A nanobody against a helical site on a SnoaL-like protein

A serine on the exposed face of a helix lies at the centre of this site, with a phenylalanine and a tryptophan close by and a strand alongside. The target is a SnoaL-like domain-containing protein from Acrocarpospora, possibly one domain of a longer chain, and the binder is a nanobody. All structures, and all judgments of whether a change strengthens, weakens or preserves binding, are computed rather than measured.

The target sequence is: MDLHARYANAIDDGDAEAWARCFTPDGVLRTNRPLEVTGRLALRAFAESWIASRPGPSRHITWHHLVLEAELAGRCSAGLLVTTAEGVSMSYTAVYRDRFERVRAEWLLKERVVAIDRPERWER

The starting nanobody sequence is: QVQLQESGGGLVQAGGSLRLSCAASGNILDFNNMGWYRQAPGKEREFVAAIFIGLRPSYADSVKGRFTISRDNAKNTVYLQMNSLKPEDTAVYYCASLNKGYWGQGTQVTVSS

Computed backbone of the complex, before any changes:
Amino acid sequence: MDLHARYANAIDDGDAEAWARCFTPDGVLRTNRPLEVTGRLALRAFAESWIASRPGPSRHITWHHLVLEAELAGRCSAGLLVTTAEGVSMSYTAVYRDRFERVRAEWLLKERVVAIDRPERWER
Amino acid sequence: QVQLQESGGGLVQAGGSLRLSCAASGNILDFNNMGWYRQAPGKEREFVAAIFIGLRPSYADSVKGRFTISRDNAKNTVYLQMNSLKPEDTAVYYCASLNKGYWGQGTQVTVSS
């Protein structure tokens, strides 16, 4: 499933529109920092703010993907790498808990819950 | 439930300025993500500006450099400072909570040439 790649490439390339289109029209992003953004208009605005705020080029990475196709659900480990003048650092680690919707031959995110590890230490 | 009340709209000549306010009440601290949208007659509602907790504000390309969104947490109020106004900025402006899809009633901004 290339949805994970489309999502990561879009936000890291600074393409807020492509990123928001990884979600269904009523899709939701939730985090434990806390943030809840519903719908493509708000998701695009969030992505634009995020891209403008990052301290340097970013790479979203995901691993240990589990996809339950019958339940349209998924889970993976996630991390954010950022390159600045000081070097490359891992900004955070997290778990993604996903719900999907299939639209024709395309998989879209109905919901992504980002459970950031040690959220009290999060700085952006 | 969040209640949103916009104010500060009106008639202004091109090149002028207005400051819109959005007073929020209820549990607004649970919704740290606020935005401004606008709708001109016969057009779809369009994004203007947003402010997200911990992030820099975002703006539509058409208003970058002219409009500034800001927040006063002590007053639970979000502002839109609109400078160098153009007739194309004429619209009803809506404040929104981006978490729950709550909208204010809107305030009319009319920019005359």

Numbering is sequential along each chain and follows no antibody scheme. The central serine is target Ser49, and the binder's CDR2 loop lies across it. Every replacement is made in the binder, and each variant is built on and compared with the template, the best design up to that point.

The first variant changes Asn33 to His in CDR1 and Leu55 to Met in CDR2. Asn33 grazes target Leu35, while Leu55 rests against target Phe46, Ser49, Trp50, Ser53 and Arg124. As a result of these replacements, predicted affinity decreases. No reliable binding mode emerges. Flexible methionine may fill the aromatic patch less snugly than branched leucine, although His33 could also be responsible.

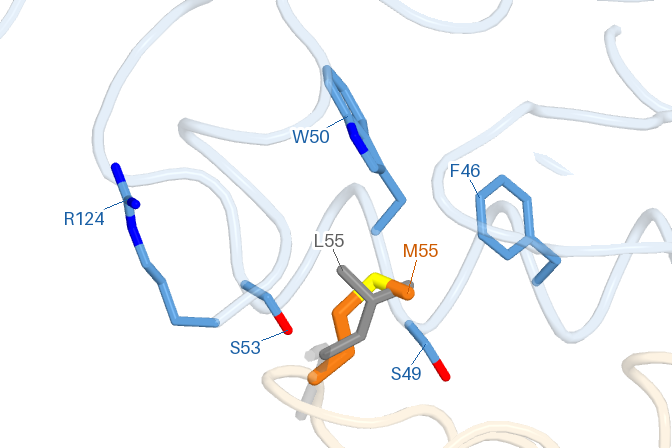
Leu55 to Met beside target Phe46, Ser49, Trp50, Ser53 and Arg124, with the old side chain gray, the new one orange and target residues blue. Dashes in these pictures mark polar contacts in a single prediction; the text goes by what most predictions agree on, which may be fewer bonds.

The next variant changes Phe52 to Thr and Ile53 to Leu, both in CDR2. Phe52 lies against target Ala45, Phe46 and Ser49, and Ile53 has no stable partner. Under this pair, modelled affinity moves sharply downward. The binder cannot be placed with confidence. The likelier cause is Thr52, which brings a hydroxyl to a largely nonpolar surface.

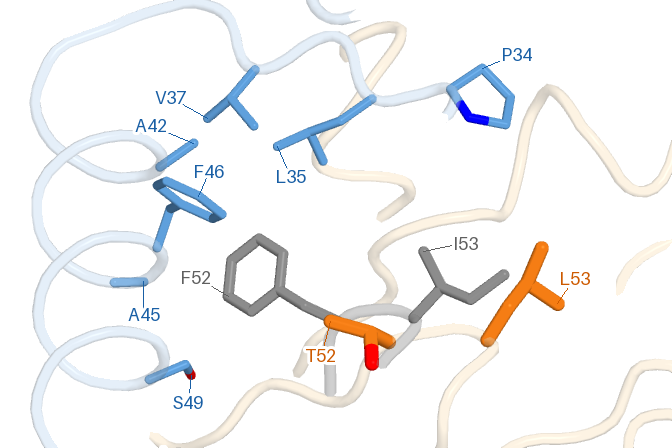
Phe52 to Thr and Ile53 to Leu near target Leu35, Val37, Ala45, Phe46 and Ser49.

Leu55 to Trp is then combined with Leu98 to Thr. Leu55 covers the patch around target Phe46 and Trp50, and Leu98, in CDR3, meets target Ala42. With these replacements on the binder, predicted binding is far down against the template. The complex is too uncertain to assign contacts. The indole may be too bulky, threonine may give up useful hydrophobic packing, or both.

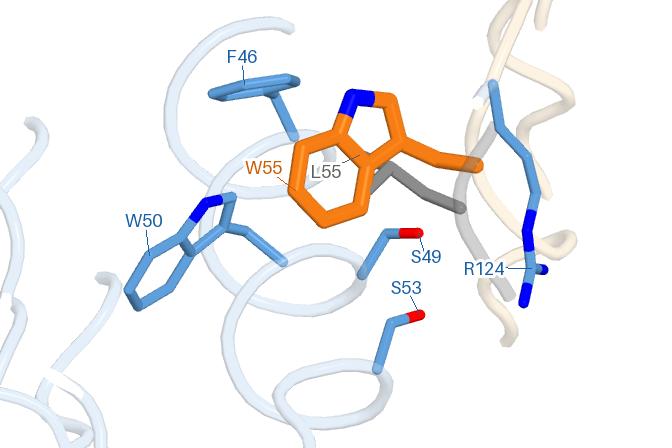
Leu55 to Trp with target Phe46, Ser49, Trp50, Ser53 and Arg124.

Further along CDR2, a variant changes Pro57 to Asp and Ser58 to Phe. Pro57 only brushes target Ser49, whereas Ser58 sits against target Glu48 and Ser49 and hydrogen-bonds to Ser49 and the Ala45 backbone. Once both are in the sequence, affinity is expected to be much lower. No dependable arrangement is found. A phenyl ring probably lacks room so near the helix, and losing proline may loosen the loop.

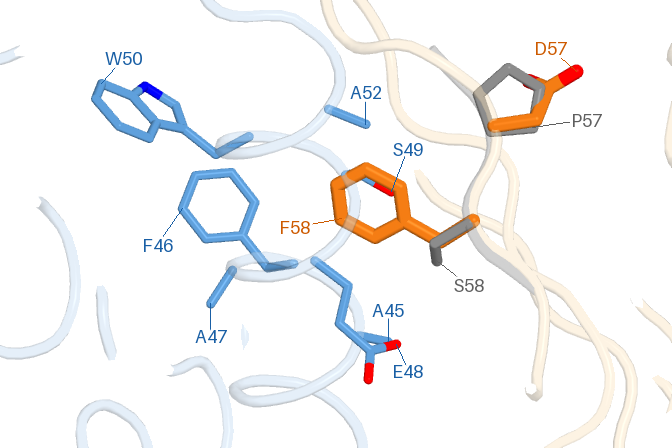
Pro57 to Asp and Ser58 to Phe near target Ala45, Glu48 and Ser49.

In CDR3, Asn99 to Ser is paired with Gly101 to Ala. Asn99 lightly touches Glu36 and Thr38 on the target strand, and Gly101 makes no lasting contact. As a result of the pair, computed affinity increases. Ser99 lies against target Glu36 and hydrogen-bonds to its backbone, while its own backbone bonds to Thr38. Binder Leu98 gains a main-chain hydrogen bond with Thr38, and binder Arg56 now meets target Ala52. Ala101 stays out of contact. CDR3 appears better seated along the strand, though neither replacement can be credited alone. Both enter the template.

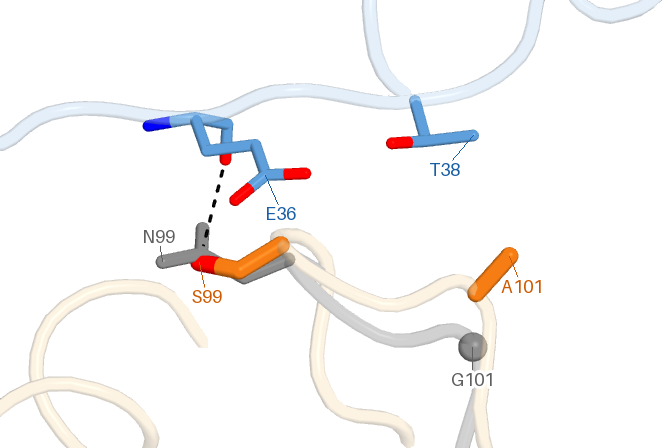
Asn99 to Ser and Gly101 to Ala with target Glu36 and Thr38.

Ala50, at the base of CDR2, just reaches target Ala45. Under Ala50 to Phe, the predicted affinity of this binder moves steeply downward. The model no longer settles on a complex. The two facing alanines probably mark a narrow gap that an aromatic ring would force open.

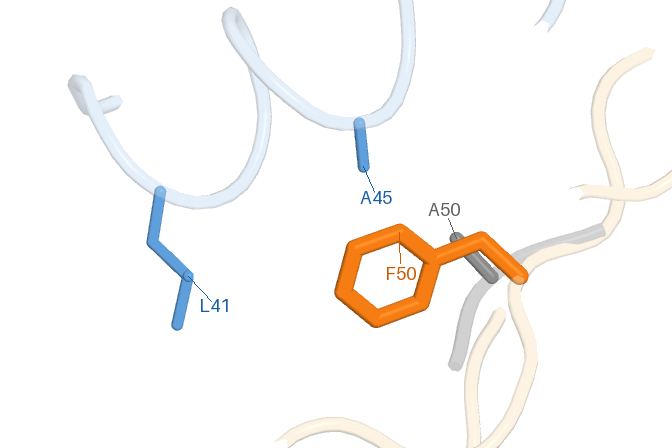
Ala50 to Phe opposite target Leu41 and Ala45.

Another variant joins Phe52 to Thr with Ser99 to Lys. Phe52 covers target Ala45, Phe46 and Ser49, and Ser99 bonds to target Glu36 and Thr38. With this pair on the binder, modelled binding is far below that of the template. No trustworthy placement results. Thr52 has now accompanied two large losses, which makes it the main suspect and leaves the effect of lysine unresolved.

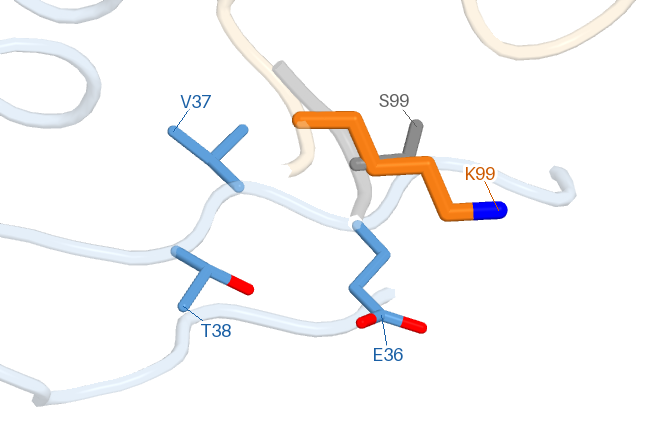
Ser99 to Lys beside target Glu36, Val37 and Thr38.

Ile53, which has no consistent contact with the target, is next changed on its own. Once Ile53 to Glu is in the sequence, predicted affinity is higher. Glu53 also lacks a steady partner, and the bond from binder Ser99 to the target Glu36 backbone becomes a main-chain one. These contacts do not explain the gain. An acid may suit a neighbourhood that includes target Arg33 and Arg124. Glu53 is carried forward.

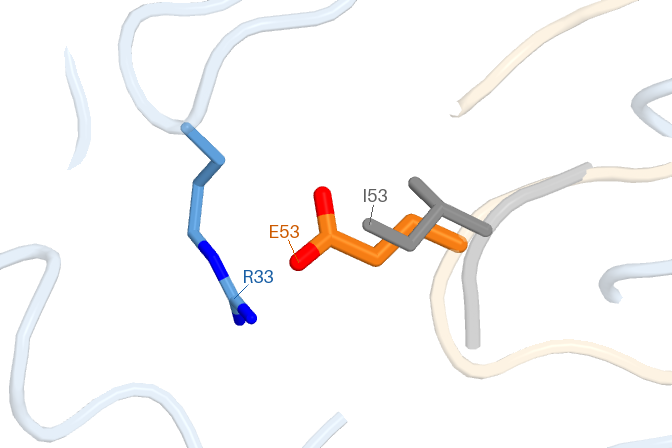
Ile53 to Glu with target Arg33.

The following variant changes only Pro57 to Thr, at a position that skims target Ser49. As a result, expected affinity decreases greatly. The binder's position becomes uncertain. So little direct contact is at stake that proline probably matters through its restricted backbone, which could hold the neighbouring CDR2 residues against the helix.

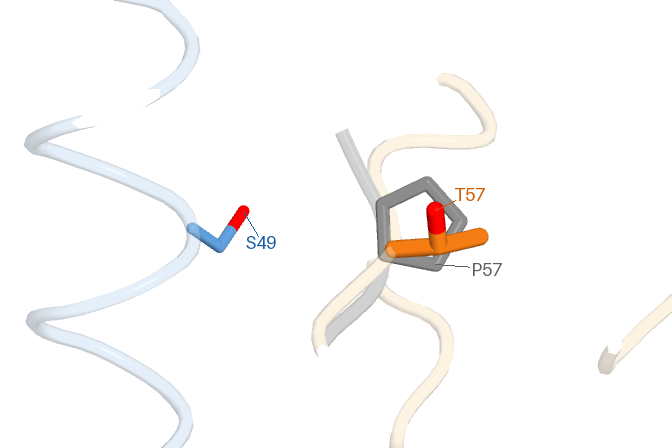
Pro57 to Thr beside target Ser49.

Phe52 to Val is then made together with Ser58 to Ala. Phe52 rests on target Ala45, Phe46 and Ser49, and Ser58 hydrogen-bonds to Ser49 and the Ala45 backbone. Under these replacements, computed affinity moves upward. Val52 keeps target Phe46 and Ser49, while Ala58 touches Glu48 and Ser49 without the hydrogen bonds. Binder Arg45, Phe47 and Ala50 gain packing on target Leu41, Glu48 and Ala45 respectively, although binder Ser99 loses its main-chain bond to target Glu36. Smaller nonpolar side chains may together let the framework settle closer. Valine has nearly the shape of threonine, which suggests that polarity was the earlier difficulty at position 52. The pair joins the template.

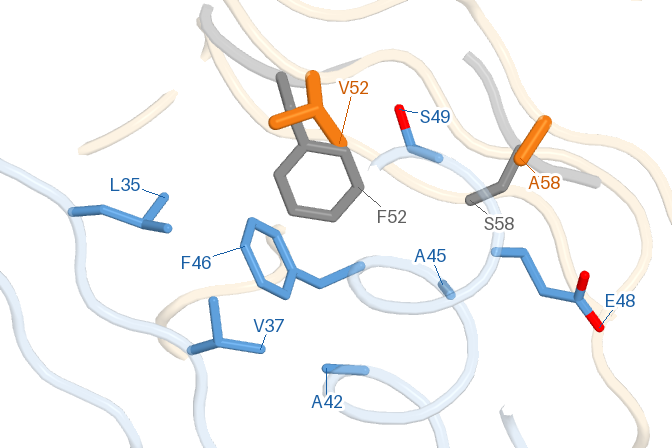
Phe52 to Val and Ser58 to Ala with target Ala45, Phe46, Glu48 and Ser49.

In CDR1, a variant changes Leu29 to Ser and Asn33 to Asp. Leu29 has no regular partner, and Asn33 is at the edge of target Leu35. With both on the binder, predicted binding is down by a wide margin. No clear complex forms in the model, and the sparse original contacts do not explain why. Leu29 may support the loop's fold, or a charge may be unwelcome near the target leucine.

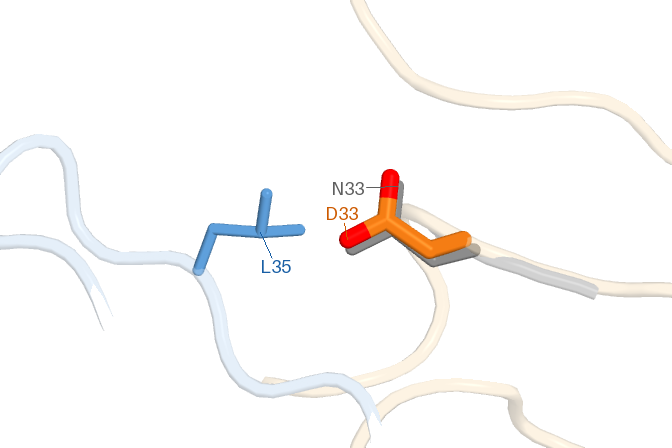
Asn33 to Asp next to target Leu35.

Leu55 to Ala is next combined with Ser99 to Thr. Leu55 spans target Phe46, Ser49, Trp50 and Ser53, while Ser99 touches target Glu36 and bonds through its backbone to Thr38. Once these replacements are present, affinity is predicted to be far lower. The docking is unreliable. Alanine is probably too short to cover the aromatic patch, though the branched threonine may contribute.

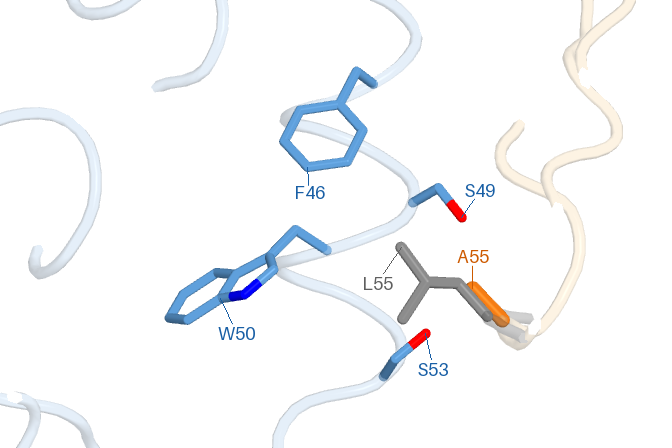
Leu55 to Ala with target Phe46, Ser49, Trp50 and Ser53.

A related variant pairs Leu55 to Ala with Asp30 to Asn. Leu55 has the same helix contacts, and Asp30, in CDR1, makes marginal contact with target Glu36. As a result of this pair, modelled affinity decreases sharply. The interface again cannot be defined. Two similar losses with different companions point to the missing leucine as the likely cause.

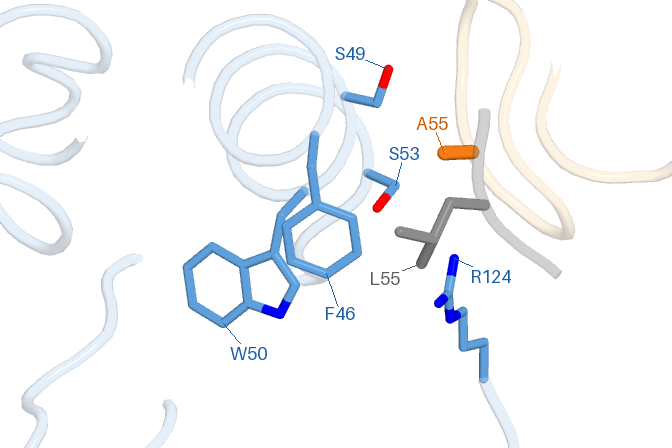
Leu55 to Ala with target Phe46, Ser49, Trp50, Ser53 and Arg124.

Ile28, also in CDR1, makes no persistent contact with the target. Under Ile28 to Thr, predicted affinity does not move appreciably. Thr28 is likewise unengaged, as fits a position outside the interface. The template keeps isoleucine.

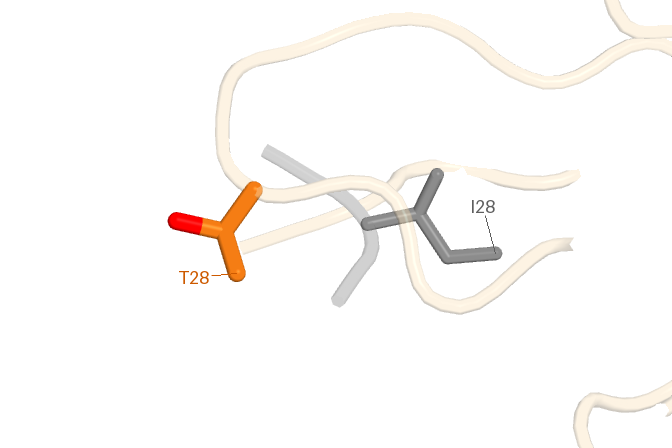
Ile28 to Thr, with no target residue near enough to be drawn.

The next variant changes Asp30 to Pro and Ser99 to Lys. Asp30 grazes target Glu36, and Ser99 lies against that glutamate while bonding to target Thr38. With these replacements on the binder, computed binding is up against the template. Pro30 has no steady contact, and Lys99 keeps both of serine's. Removing an acid and adding a base near Glu36 plausibly improves charge complementarity, although no salt bridge is seen. The result also strengthens the suspicion that Thr52 caused the earlier loss involving Lys99. Both replacements are retained.

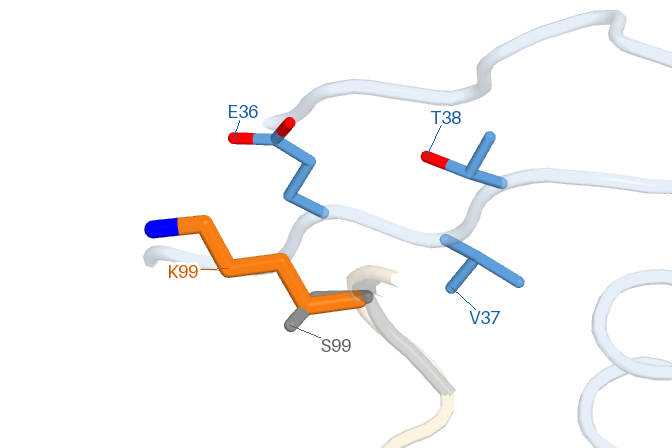
Ser99 to Lys with target Glu36, Val37 and Thr38.

Asn32 to Ala is then paired with Val52 to Asn. Asn32, in CDR1, has no firm partner, whereas Val52 sits against target Phe46 and Ser49. Once the pair is in the sequence, expected affinity is much lower. No convincing binding mode remains. Ala32 cannot be excluded as a cause, but an amide against Phe46 fits the pattern of polar side chains faring poorly at position 52.

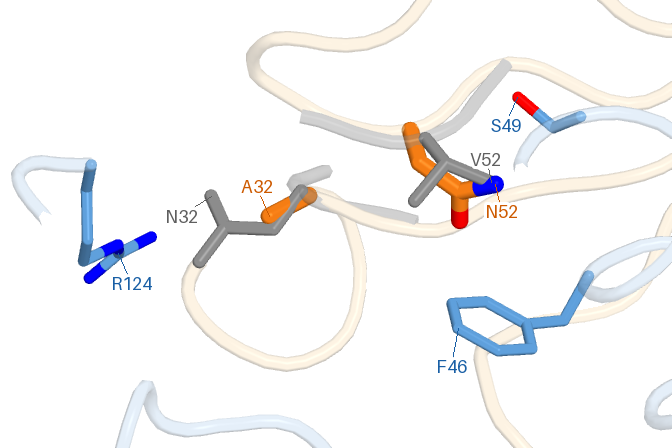
Asn32 to Ala and Val52 to Asn with target Phe46, Ser49 and Arg124.

A single reversion changes Lys99 to Ser, where lysine touches target Glu36 and bonds through its backbone to Thr38. As a result, predicted affinity decreases. Ser99 makes the same contacts, so they do not account for the difference. The comparison does isolate a benefit from lysine, perhaps its longer-range attraction to Glu36, and the template keeps it.

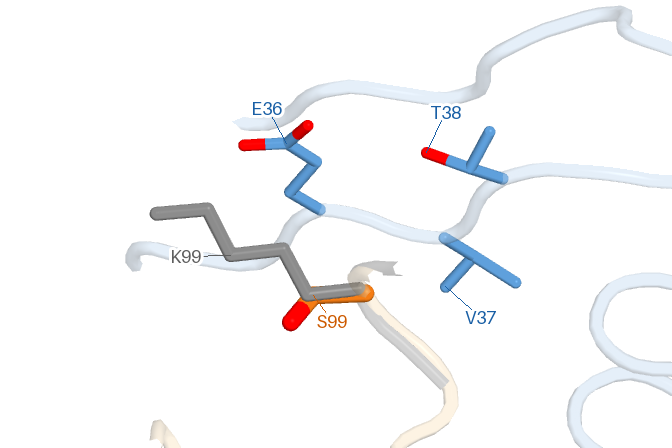
Lys99 to Ser with target Glu36, Val37 and Thr38.

The best design overall is therefore the template carrying Asp30 to Pro, Phe52 to Val, Ile53 to Glu, Ser58 to Ala, Asn99 to Lys and Gly101 to Ala. It is predicted to bind far better than the starting nanobody, with a confidently modelled interface in which binder Glu53 forms a salt bridge with target Arg124.

Its sequence is: QVQLQESGGGLVQAGGSLRLSCAASGNILPFNNMGWYRQAPGKEREFVAAIVEGLRPAYADSVKGRFTISRDNAKNTVYLQMNSLKPEDTAVYYCASLKKAYWGQGTQVTVSS

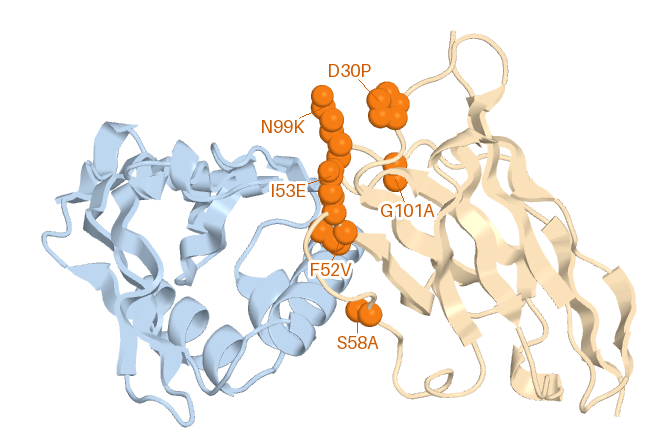
The whole final complex, with the target pale blue, the binder pale orange and side chains that differ from the start as orange spheres.

The predictions favor a binder that fits closely along the target helix with nonpolar side chains of modest size. Binder Leu55 covers target Phe46 and Trp50, Val52 meets Phe46 and Ser49, and Ala50 and Ala58 suit the tight approach to Ala45 and Ser49. Binder Pro57 appears to shape this loop, while its neighbour Arg56 hydrogen-bonds to target Ser49, Ala52 and Ser53. Binder Tyr37, Arg45 and Phe47 extend the packing over target Leu41, Arg44, Ala45 and Glu48. On the strand, the backbones of binder Leu98 and Lys99 bond to target Thr38, and the leucine also packs against target Ala42 and Phe46. Complementary charges are favored at the edges, with an acid at binder position 53 near target Arg124 and a base at 99 near target Glu36.

The predictions argue most directly against a bulky residue at binder position 50 and against losing Pro57. With less certainty, because the replacements came in pairs, they also disfavor polar side chains at 52, an aromatic ring at 58, and exchanging Leu55 for a smaller, larger or more flexible residue.